An arginine flanked by two glycines marked the binding site on this target, a DUF3775 domain-containing protein from Hyphomicrobiales. It sat where a helix gave way to a glycine-rich loop, near a patch of proline, leucine and tyrosine bordered by acidic side chains.

Target sequence: MENTMTELAELGIATRKVCFILSKARQFDAKEGVTDPGSGSNAIDDGMVDVLEDDRSDPVEQELKSFIQDLDIDEQVDLVALAWLGRGDGAIGDWSRLQSDARYAHNTRTAAYLMGLPLLADYLAEGLSLFGESCEDFDAE

Starting binder, a 66-residue minibinder: MSYRERMKRYIKRLYAYIDELEDLIRLAKELLNSGEAEKFPKALARILRNIERAAKYIRIKAKHMQ

Computed backbone of the complex, before any changes:
């Protein structure tokens, strides 16, 4: 008789590293005006958002790109697979398949690929939740 | 940055969200056609939430083009 909840998906990149990436992706997107209307802030005034929102020498973008590029290959593979899991490409039981797909697709453009995903932060948050993880208490220091 | 350069960036970003929405819709249809949706309703729910997010972001971006 098989006694197993035991083939659990294991995320090979530390949760704090994923949370750092998620936080930086959201900082990068913060100028996009994604806010709750009427939340008591002047974020609604983003309709008056000025031409300065698009400064592209963004240190956040460079920091994020460098961080992803410095991950080892196994971590980069798991990061991509996690984003795909959060997107909905599979359920948690498909983790091994998603890892294999990400490894097959891995190349030197992984950081560029991930940063090109407009919903990267959302995908990572959803993926982490499937592993029972959350960035709610994360401090990016 | 000039107005022209800022507008090019907005259009590029808008296309990125639209392309991602297209991929999300494709994923939803694939899941429904595979029969896996009955086994993994959470995956469909995630795809639909992400479709909703992408549509929201597209609407916000389009507002800036007026």
């Amino acid at each position: 008789m098989e006694n197993t909840m035991t083939e659990l998906a294991e995320l090979g990149i530390a949760t704090r590293k994923v949370c750092f990436i998620l936080s930086k992706a959201r900082q990068f997107d913060a100028k996009e005006g994604v806010t709750d209307p009427g939340s008591g802030s002047n974020a609604i005034d983003d309709g008056m958002v000025d031409v300065l929102e698009d400064d592209r020498s963004d240190p956040v973008e460079q920091e994020l790109k460098s961080f992803i590029q410095d991950l080892d290959i196994d971590e980069q593979v798991d990061l991509v697979a996690l984003a795909w899991l959060g997107r909905g490409d599979g359920a948690i039981g498909d983790w091994s398949r998603l890892q294999s797909d990400a490894r097959y697709a891995h190349n030197t453009r992984t950081a560029a690929y991930l940063m090109g995903l407009p919903l990267l932060a959302d995908y990572l948050a959803e993926g982490l939740s499937l592993f029972g993880e959350s960035c709610e208490d994360f401090d990016a220091e | 940055m000039s107005y022209r350069e800022r507008m090019k960036r907005y259009i590029k970003r808008l296309y990125a969200y639209i392309d991602e929405l297209e991929d999300l819709i494709r994923l939803a249809k694939e899941l429904l056609n595979s029969g896996e949706a009955e086994k993994f309703p959470k995956a469909l729910a995630r795809i639909l939430r992400n479709i909703e997010r992408a549509a929201k972001y597209i609407r916000i971006k389009a507002k800036h083009m007026q």

The binder approached with two helices. Each candidate altered the parent sequence, meaning the best binder up to that point. All structures and outcomes came from computational prediction, and none was confirmed by experiment.

## Candidate 1: Ile47

Once threonine was introduced in place of Ile47, in the second helix, the predicted interaction stayed about the same. Packing against target Gly88 gave way to a hydrogen bond with the backbone of target Arg87, and the binder shifted. The exchange appeared even and was not kept.

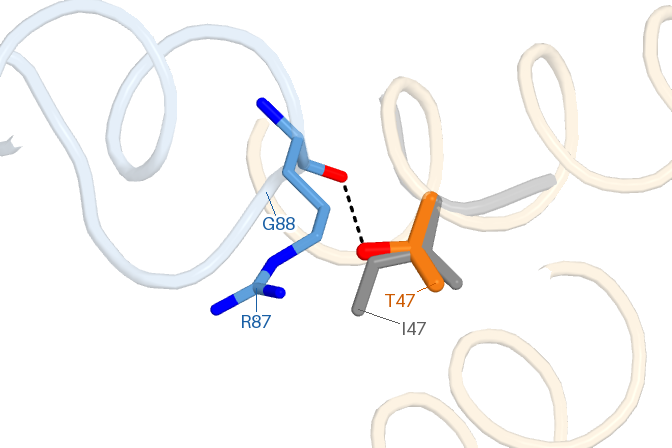
Threonine (orange) in place of Ile47 (gray), with target Arg87 and Gly88 (blue). Only one of the repeated predictions is pictured each time, with dashes for its possible hydrogen bonds; the discussion ignores those that don't recur across predictions.

## Candidate 2: Tyr57 and Ile60

Phenylalanine in place of both Tyr57 and Ile60 lowered predicted affinity. Phe57 still lay against target Val34 and Leu119 but lacked the hydroxyl that had bonded to target Asp122. That loss may have outweighed the new packing of Phe60 against target Val34, Thr35 and Pro37, although the substitutions were not separated.

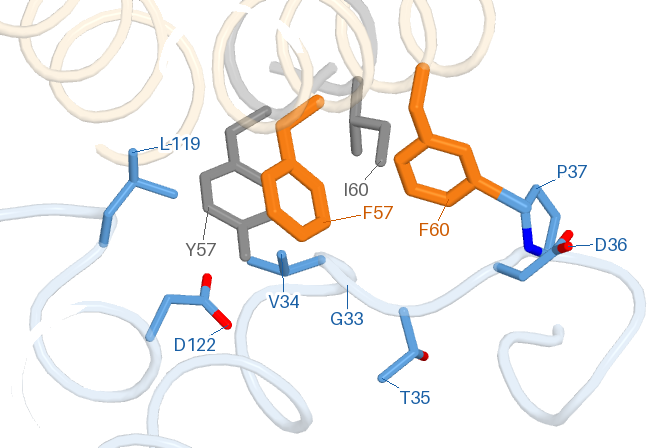
Phenylalanine in place of Tyr57 and Ile60, with target Val34, Pro37, Leu119 and Asp122.

## Candidate 3: Phe40

With tryptophan in place of Phe40, the modelled complex seemed about as tightly bound. The larger ring at this loop position lost steady contact with target Ala91, suggesting that the contact had contributed little.

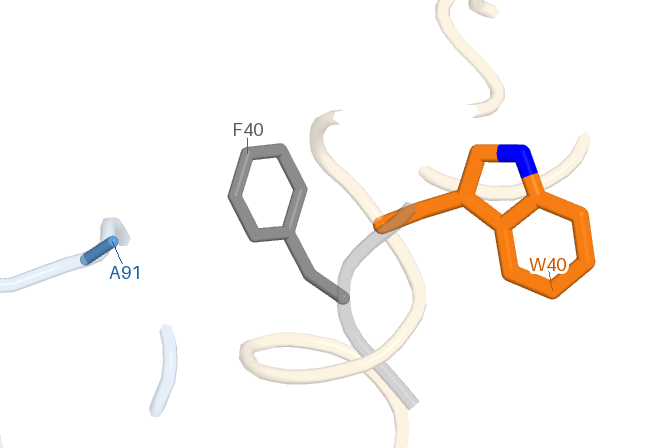
Tryptophan in place of Phe40, with target Ala91.

## Candidate 4: Leu27

Once methionine stood in place of Leu27, in the first helix, the computed interaction was essentially unaltered. Both nonpolar side chains rested against target Arg87 and Asp89, and the parent sequence kept its leucine.

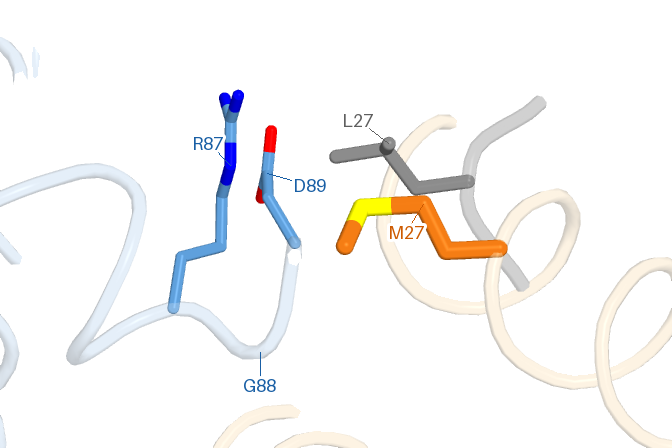
Methionine in place of Leu27, with target Arg87, Gly88 and Asp89.

## Candidate 5: Leu24 and Leu27

Valine in place of Leu24 and tyrosine in place of Leu27 decreased expected affinity. The shorter valine no longer reached target Arg87, while the tyrosine hydrogen-bonded to that arginine but left target Asp89. Binder Tyr17 and Ala54 also came away from target Leu119, so reduced packing was a plausible cause.

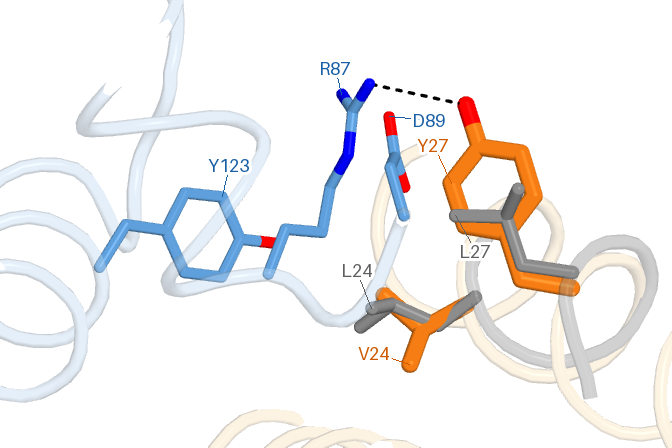
Valine in place of Leu24 and tyrosine in place of Leu27, with target Arg87, Asp89 and Tyr123.

## Candidate 6: Glu20 and Arg46

With arginine in place of Glu20 and methionine in place of Arg46, the predicted complex seemed far more loosely bound. The binder could not be placed reliably, leaving only the old contacts as evidence. Glu20 had formed a salt bridge with target Arg87, which another arginine might repel. Arg46 had donated hydrogen bonds to the target backbone at Leu85 and Gly90, as a methionine side chain cannot.

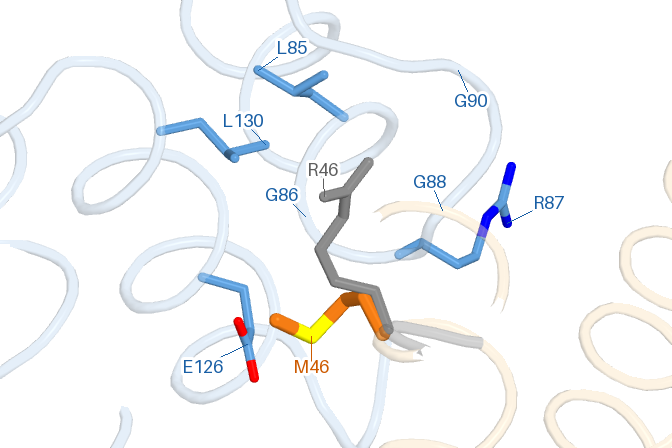
Methionine in place of Arg46, overlaid on the parent's pose, with target Leu85, Gly90 and Glu126.

## Candidate 7: Ala43 and Ala54

Once the second helix carried asparagine in place of Ala43 and methionine in place of Ala54, the modelled interaction weakened. Asn43 bonded to the backbone of target Gly88, and Met54 added contact with target Pro118. However, the binder shifted, its Tyr17 left target Leu119, and its Arg13 traded target Asp29 for Glu32. The added bulk may have displaced the first helix.

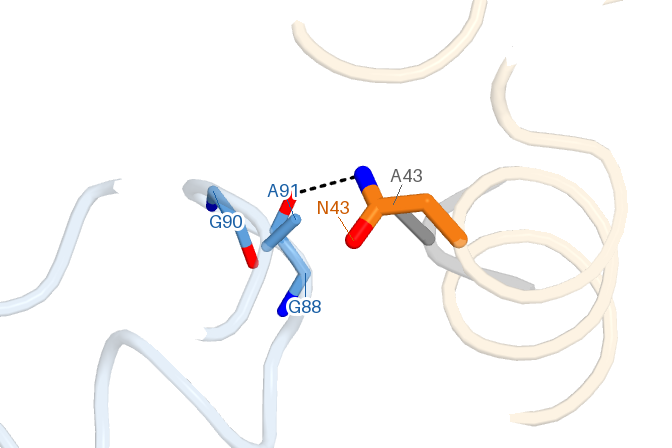
Asparagine in place of Ala43, with target Gly88, Gly90 and Ala91.

## Candidate 8: Lys42 and Ile47

Glutamate in place of Lys42 and leucine in place of Ile47 increased predicted affinity, and this became the parent sequence. Leu47 reached target Arg87 as well as Gly88, and binder Ala43 settled against target Gly90. Glu42 only grazed target Ala91, whereas the lysine had lacked a steady partner. A closer fit to the loop may have helped, but neither substitution could be credited alone.

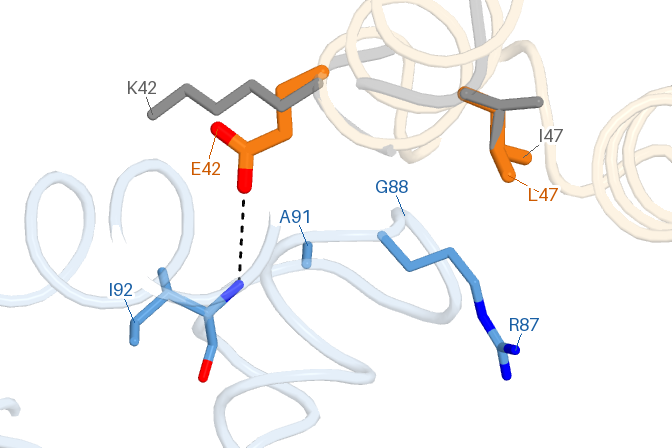
Glutamate in place of Lys42 and leucine in place of Ile47, with target Arg87, Gly88 and Ala91.

## Candidate 9: Ala43 and Leu47

With glutamine in place of Ala43 and isoleucine in place of Leu47, the computed complex seemed more tightly bound. Gln43 kept alanine's contact with target Gly90 and added a hydrogen bond to the backbone of Gly88. The restored Ile47 gave up target Arg87, while binder Leu24 gained target Tyr123. Glycine leaves its backbone accessible, which probably suited the amide. Both substitutions were carried forward.

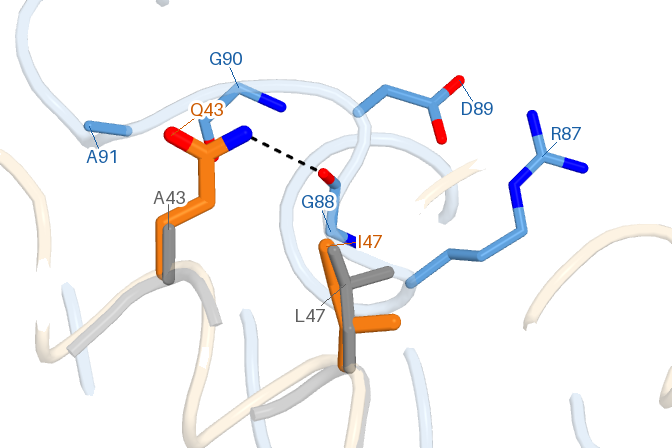
Glutamine in place of Ala43 and isoleucine in place of Leu47, with target Arg87, Gly88 and Gly90.

## Candidate 10: Phe40

Once asparagine was put in place of Phe40, the predicted interaction remained much as before. The small polar side chain only brushed target Ala91, again suggesting that the ring's packing there was dispensable. The parent sequence was retained.

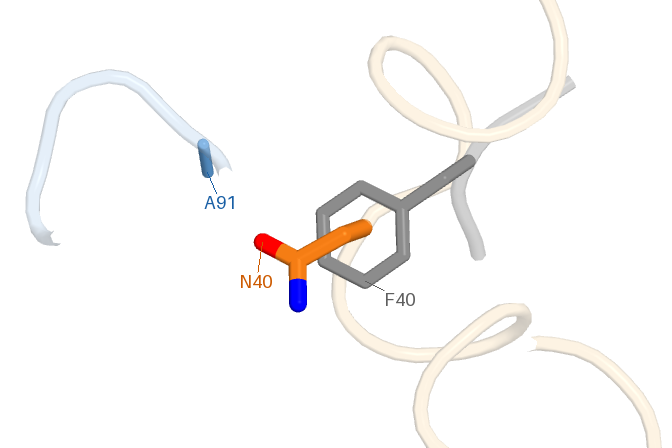
Asparagine in place of Phe40, with target Ala91.

## Candidate 11: Glu20 and Lys56

Leucine in place of Glu20 and arginine in place of Lys56 reduced computed affinity. Leu20 lay against target Pro118 and Leu119 in a shifted pose, without glutamate's salt bridge to target Arg87 or hydrogen bond to target Tyr123. Neither side chain at position 56 made steady contact, so the lost polar bonds were the likelier explanation.

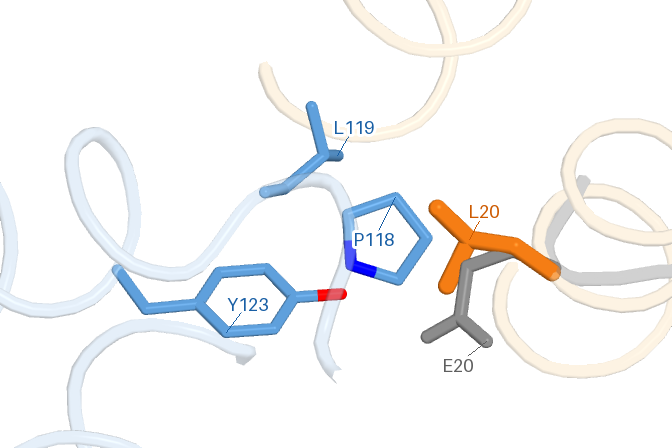
Leucine in place of Glu20, with target Pro118, Leu119 and Tyr123.

## Candidate 12: Lys61

With isoleucine in place of Lys61, late in the second helix, the modelled complex seemed more tightly bound, and this became the parent sequence. The lysine had only skimmed target Asp29 and the isoleucine had no steady partner, so the benefit was probably indirect. Binder Glu20 and Ile60 gained packing against target Leu119 and Val34 respectively, while binder Leu24 left target Arg87.

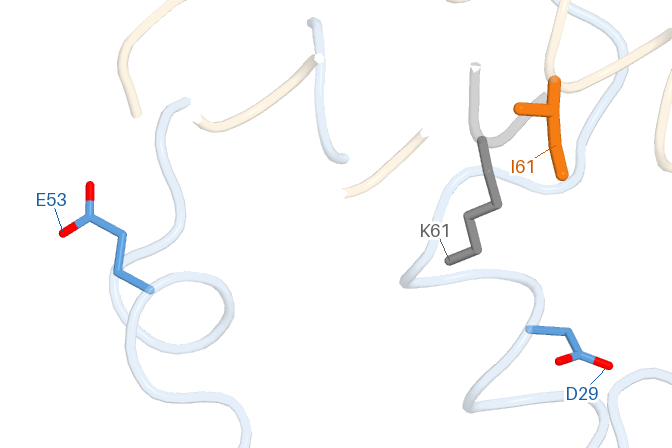
Isoleucine in place of Lys61, with target Asp29 and Glu53.

## Candidate 13: Gln43 and Lys63

Once asparagine was introduced in place of Gln43 and leucine in place of Lys63, the predicted interaction weakened sharply. Gln43 had held target Gly88 and Gly90, and Lys63 had rested on target Pro37, but neither replacement kept a steady contact. The pose shifted and binder Tyr17 lost its bond to the backbone of target Pro118, suggesting disruption across both helices.

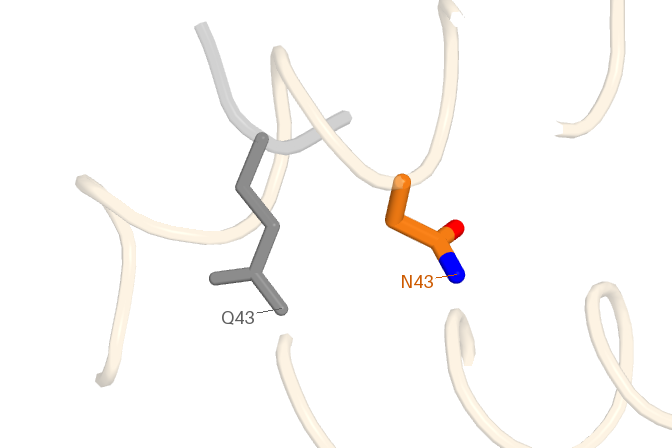
Asparagine in place of Gln43, with no target residue near enough to show.

## Candidate 14: Met1 and Arg49

Serine in place of Met1 and proline in place of Arg49 greatly decreased expected affinity. The first removed a contact with target Glu53, and the second a salt bridge with target Glu126. Proline also interrupts helical hydrogen bonding and may have destabilized the second helix.

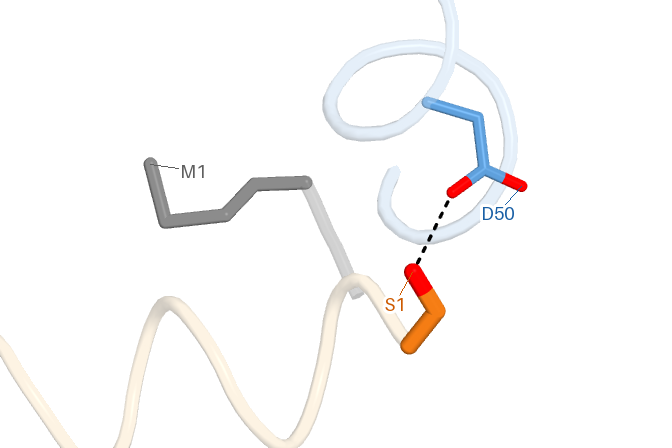
Serine in place of Met1, with target Asp50.

## Candidate 15: Ala16 and His64

With arginine in place of Ala16 and lysine in place of His64, the predicted complex seemed about as tightly bound. Arg16 exchanged alanine's packing against target Pro118 for bonds to the target backbone at Met115 and Gly116. Lys64 lost histidine's bond to target Gly33. Gains and losses may have cancelled, and neither substitution was kept.

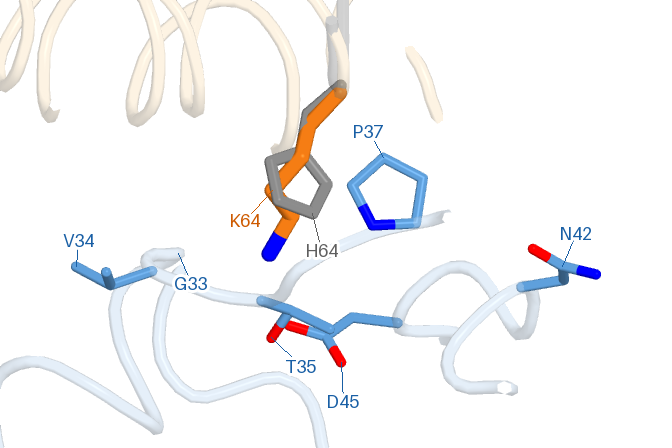
Lysine in place of His64, with target Gly33, Val34 and Thr35.

## Candidate 16: Asn50 and Lys63

Once aspartate stood in place of Asn50 and tyrosine in place of Lys63, the computed interaction became far weaker, and no reliable pose emerged. Asn50 had bonded to the target backbone at Gly86 and Arg87, while Lys63 had touched target Pro37. Aspartate lacks the amide's hydrogen-bond donor and would bring negative charge near target Asp122 and Glu126, a plausible cause that was not tested alone.

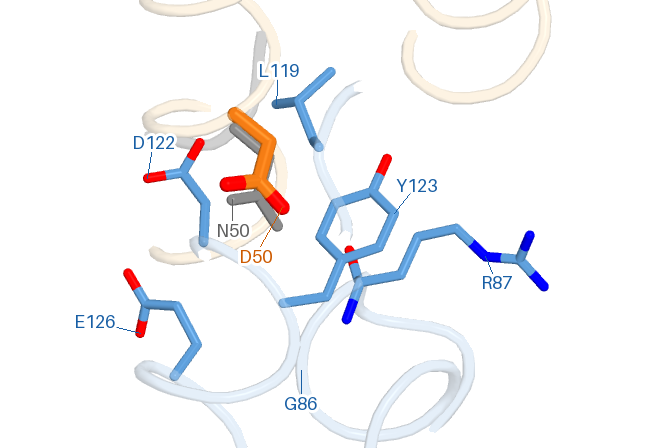
Aspartate in place of Asn50, overlaid on the parent's pose, with target Gly86, Arg87, Asp122 and Glu126.

## Candidate 17: Glu5 and Lys63

Aspartate in place of Glu5 and histidine in place of Lys63 roughly matched the parent sequence in predicted affinity and were not adopted. The close approach of like charges between Glu5 and target Glu53 disappeared, as did the packing against target Pro37. Either both effects were small or they offset each other.

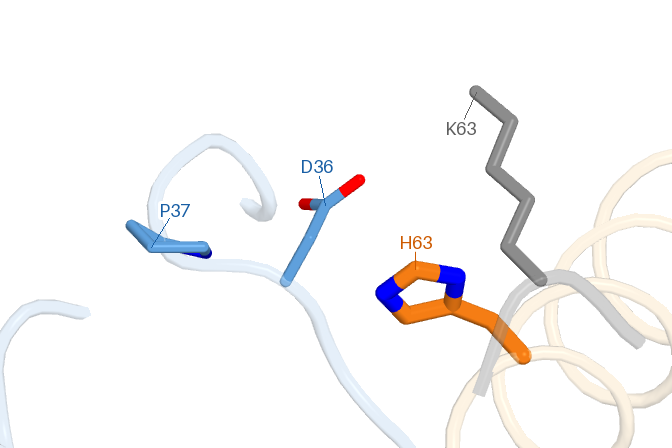
Histidine in place of Lys63, with target Asp36 and Pro37.

## Candidate 18: Glu5 and Gln43

With arginine in place of Glu5 and leucine in place of Gln43, the modelled complex seemed far looser, and its arrangement was uncertain. Arginine might have complemented target Glu53, but leucine could not reproduce glutamine's hydrogen bond to target Gly88. Without a dependable structure, the cause remained unresolved.

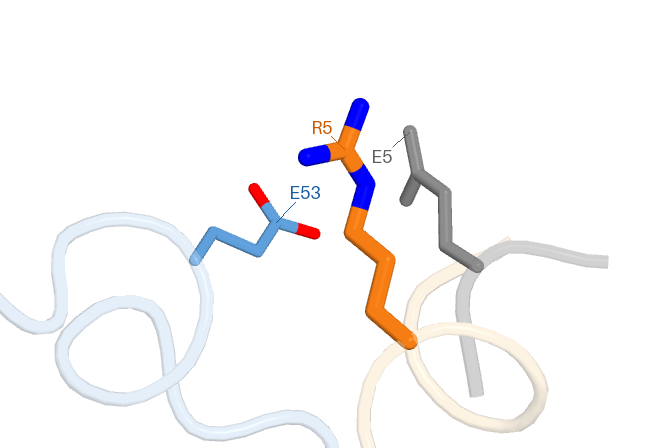
Arginine in place of Glu5, overlaid on the parent's pose, with target Glu53.

## Candidate 19: Ile60

Once tyrosine was introduced in place of Ile60, the predicted interaction was essentially unchanged. Packing against target Val34 and Thr35 gave way to contact and a backbone hydrogen bond with target Gly33, apparently an even trade that left the parent sequence standing.

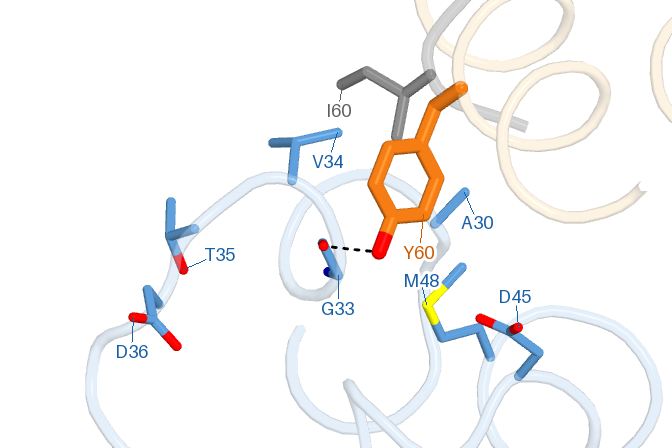
Tyrosine in place of Ile60, with target Gly33, Val34 and Thr35.

## What the predictions favored

Candidate 12 was the best overall, with predicted binding far stronger than at the start. It carried glutamate in place of Lys42, glutamine in place of Ala43 and isoleucine in place of Lys61.

Final sequence: MSYRERMKRYIKRLYAYIDELEDLIRLAKELLNSGEAEKFPEQLARILRNIERAAKYIRIIAKHMQ

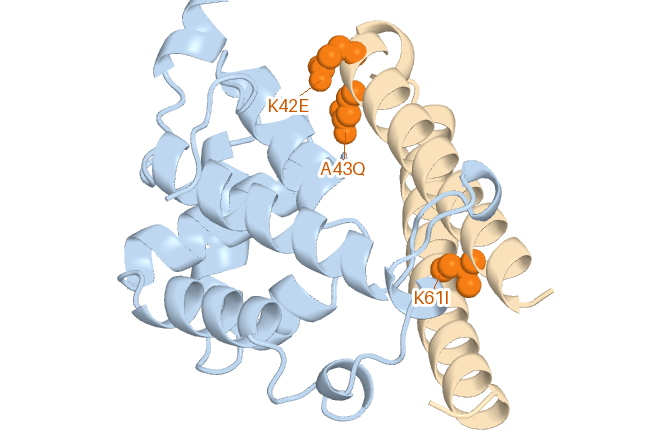
The final complex, with the target pale blue, the binder pale orange and the substituted Glu42, Gln43 and Ile61 as orange spheres.

The predictions favored a second helix that offered hydrogen-bond donors to the target backbone from Leu85 to Gly90, here binder Gln43, Arg46 and Asn50. Beside them, binder Arg49 and Arg53 supplied positive charge to the acidic patch of target Asp122 and Glu126, and binder Tyr57 bonded to Asp122. On the first helix, Tyr17 and Glu20 covered target Pro118 and Leu119, with the glutamate also bonding to target Tyr123. Several of these preferences rested on contacts or paired substitutions alone, whereas the advantage of isoleucine over lysine at binder position 61 was isolated.

The binder tolerated methionine at 27, tryptophan or asparagine at 40, threonine at 47 and tyrosine at 60. The predictions disfavored candidates that removed the central polar bonds or included valine at 24 with tyrosine at 27, proline at 49, an acid at 50 or methionine at 54. At position 43, they favored the candidate with glutamine and none of those with asparagine or leucine.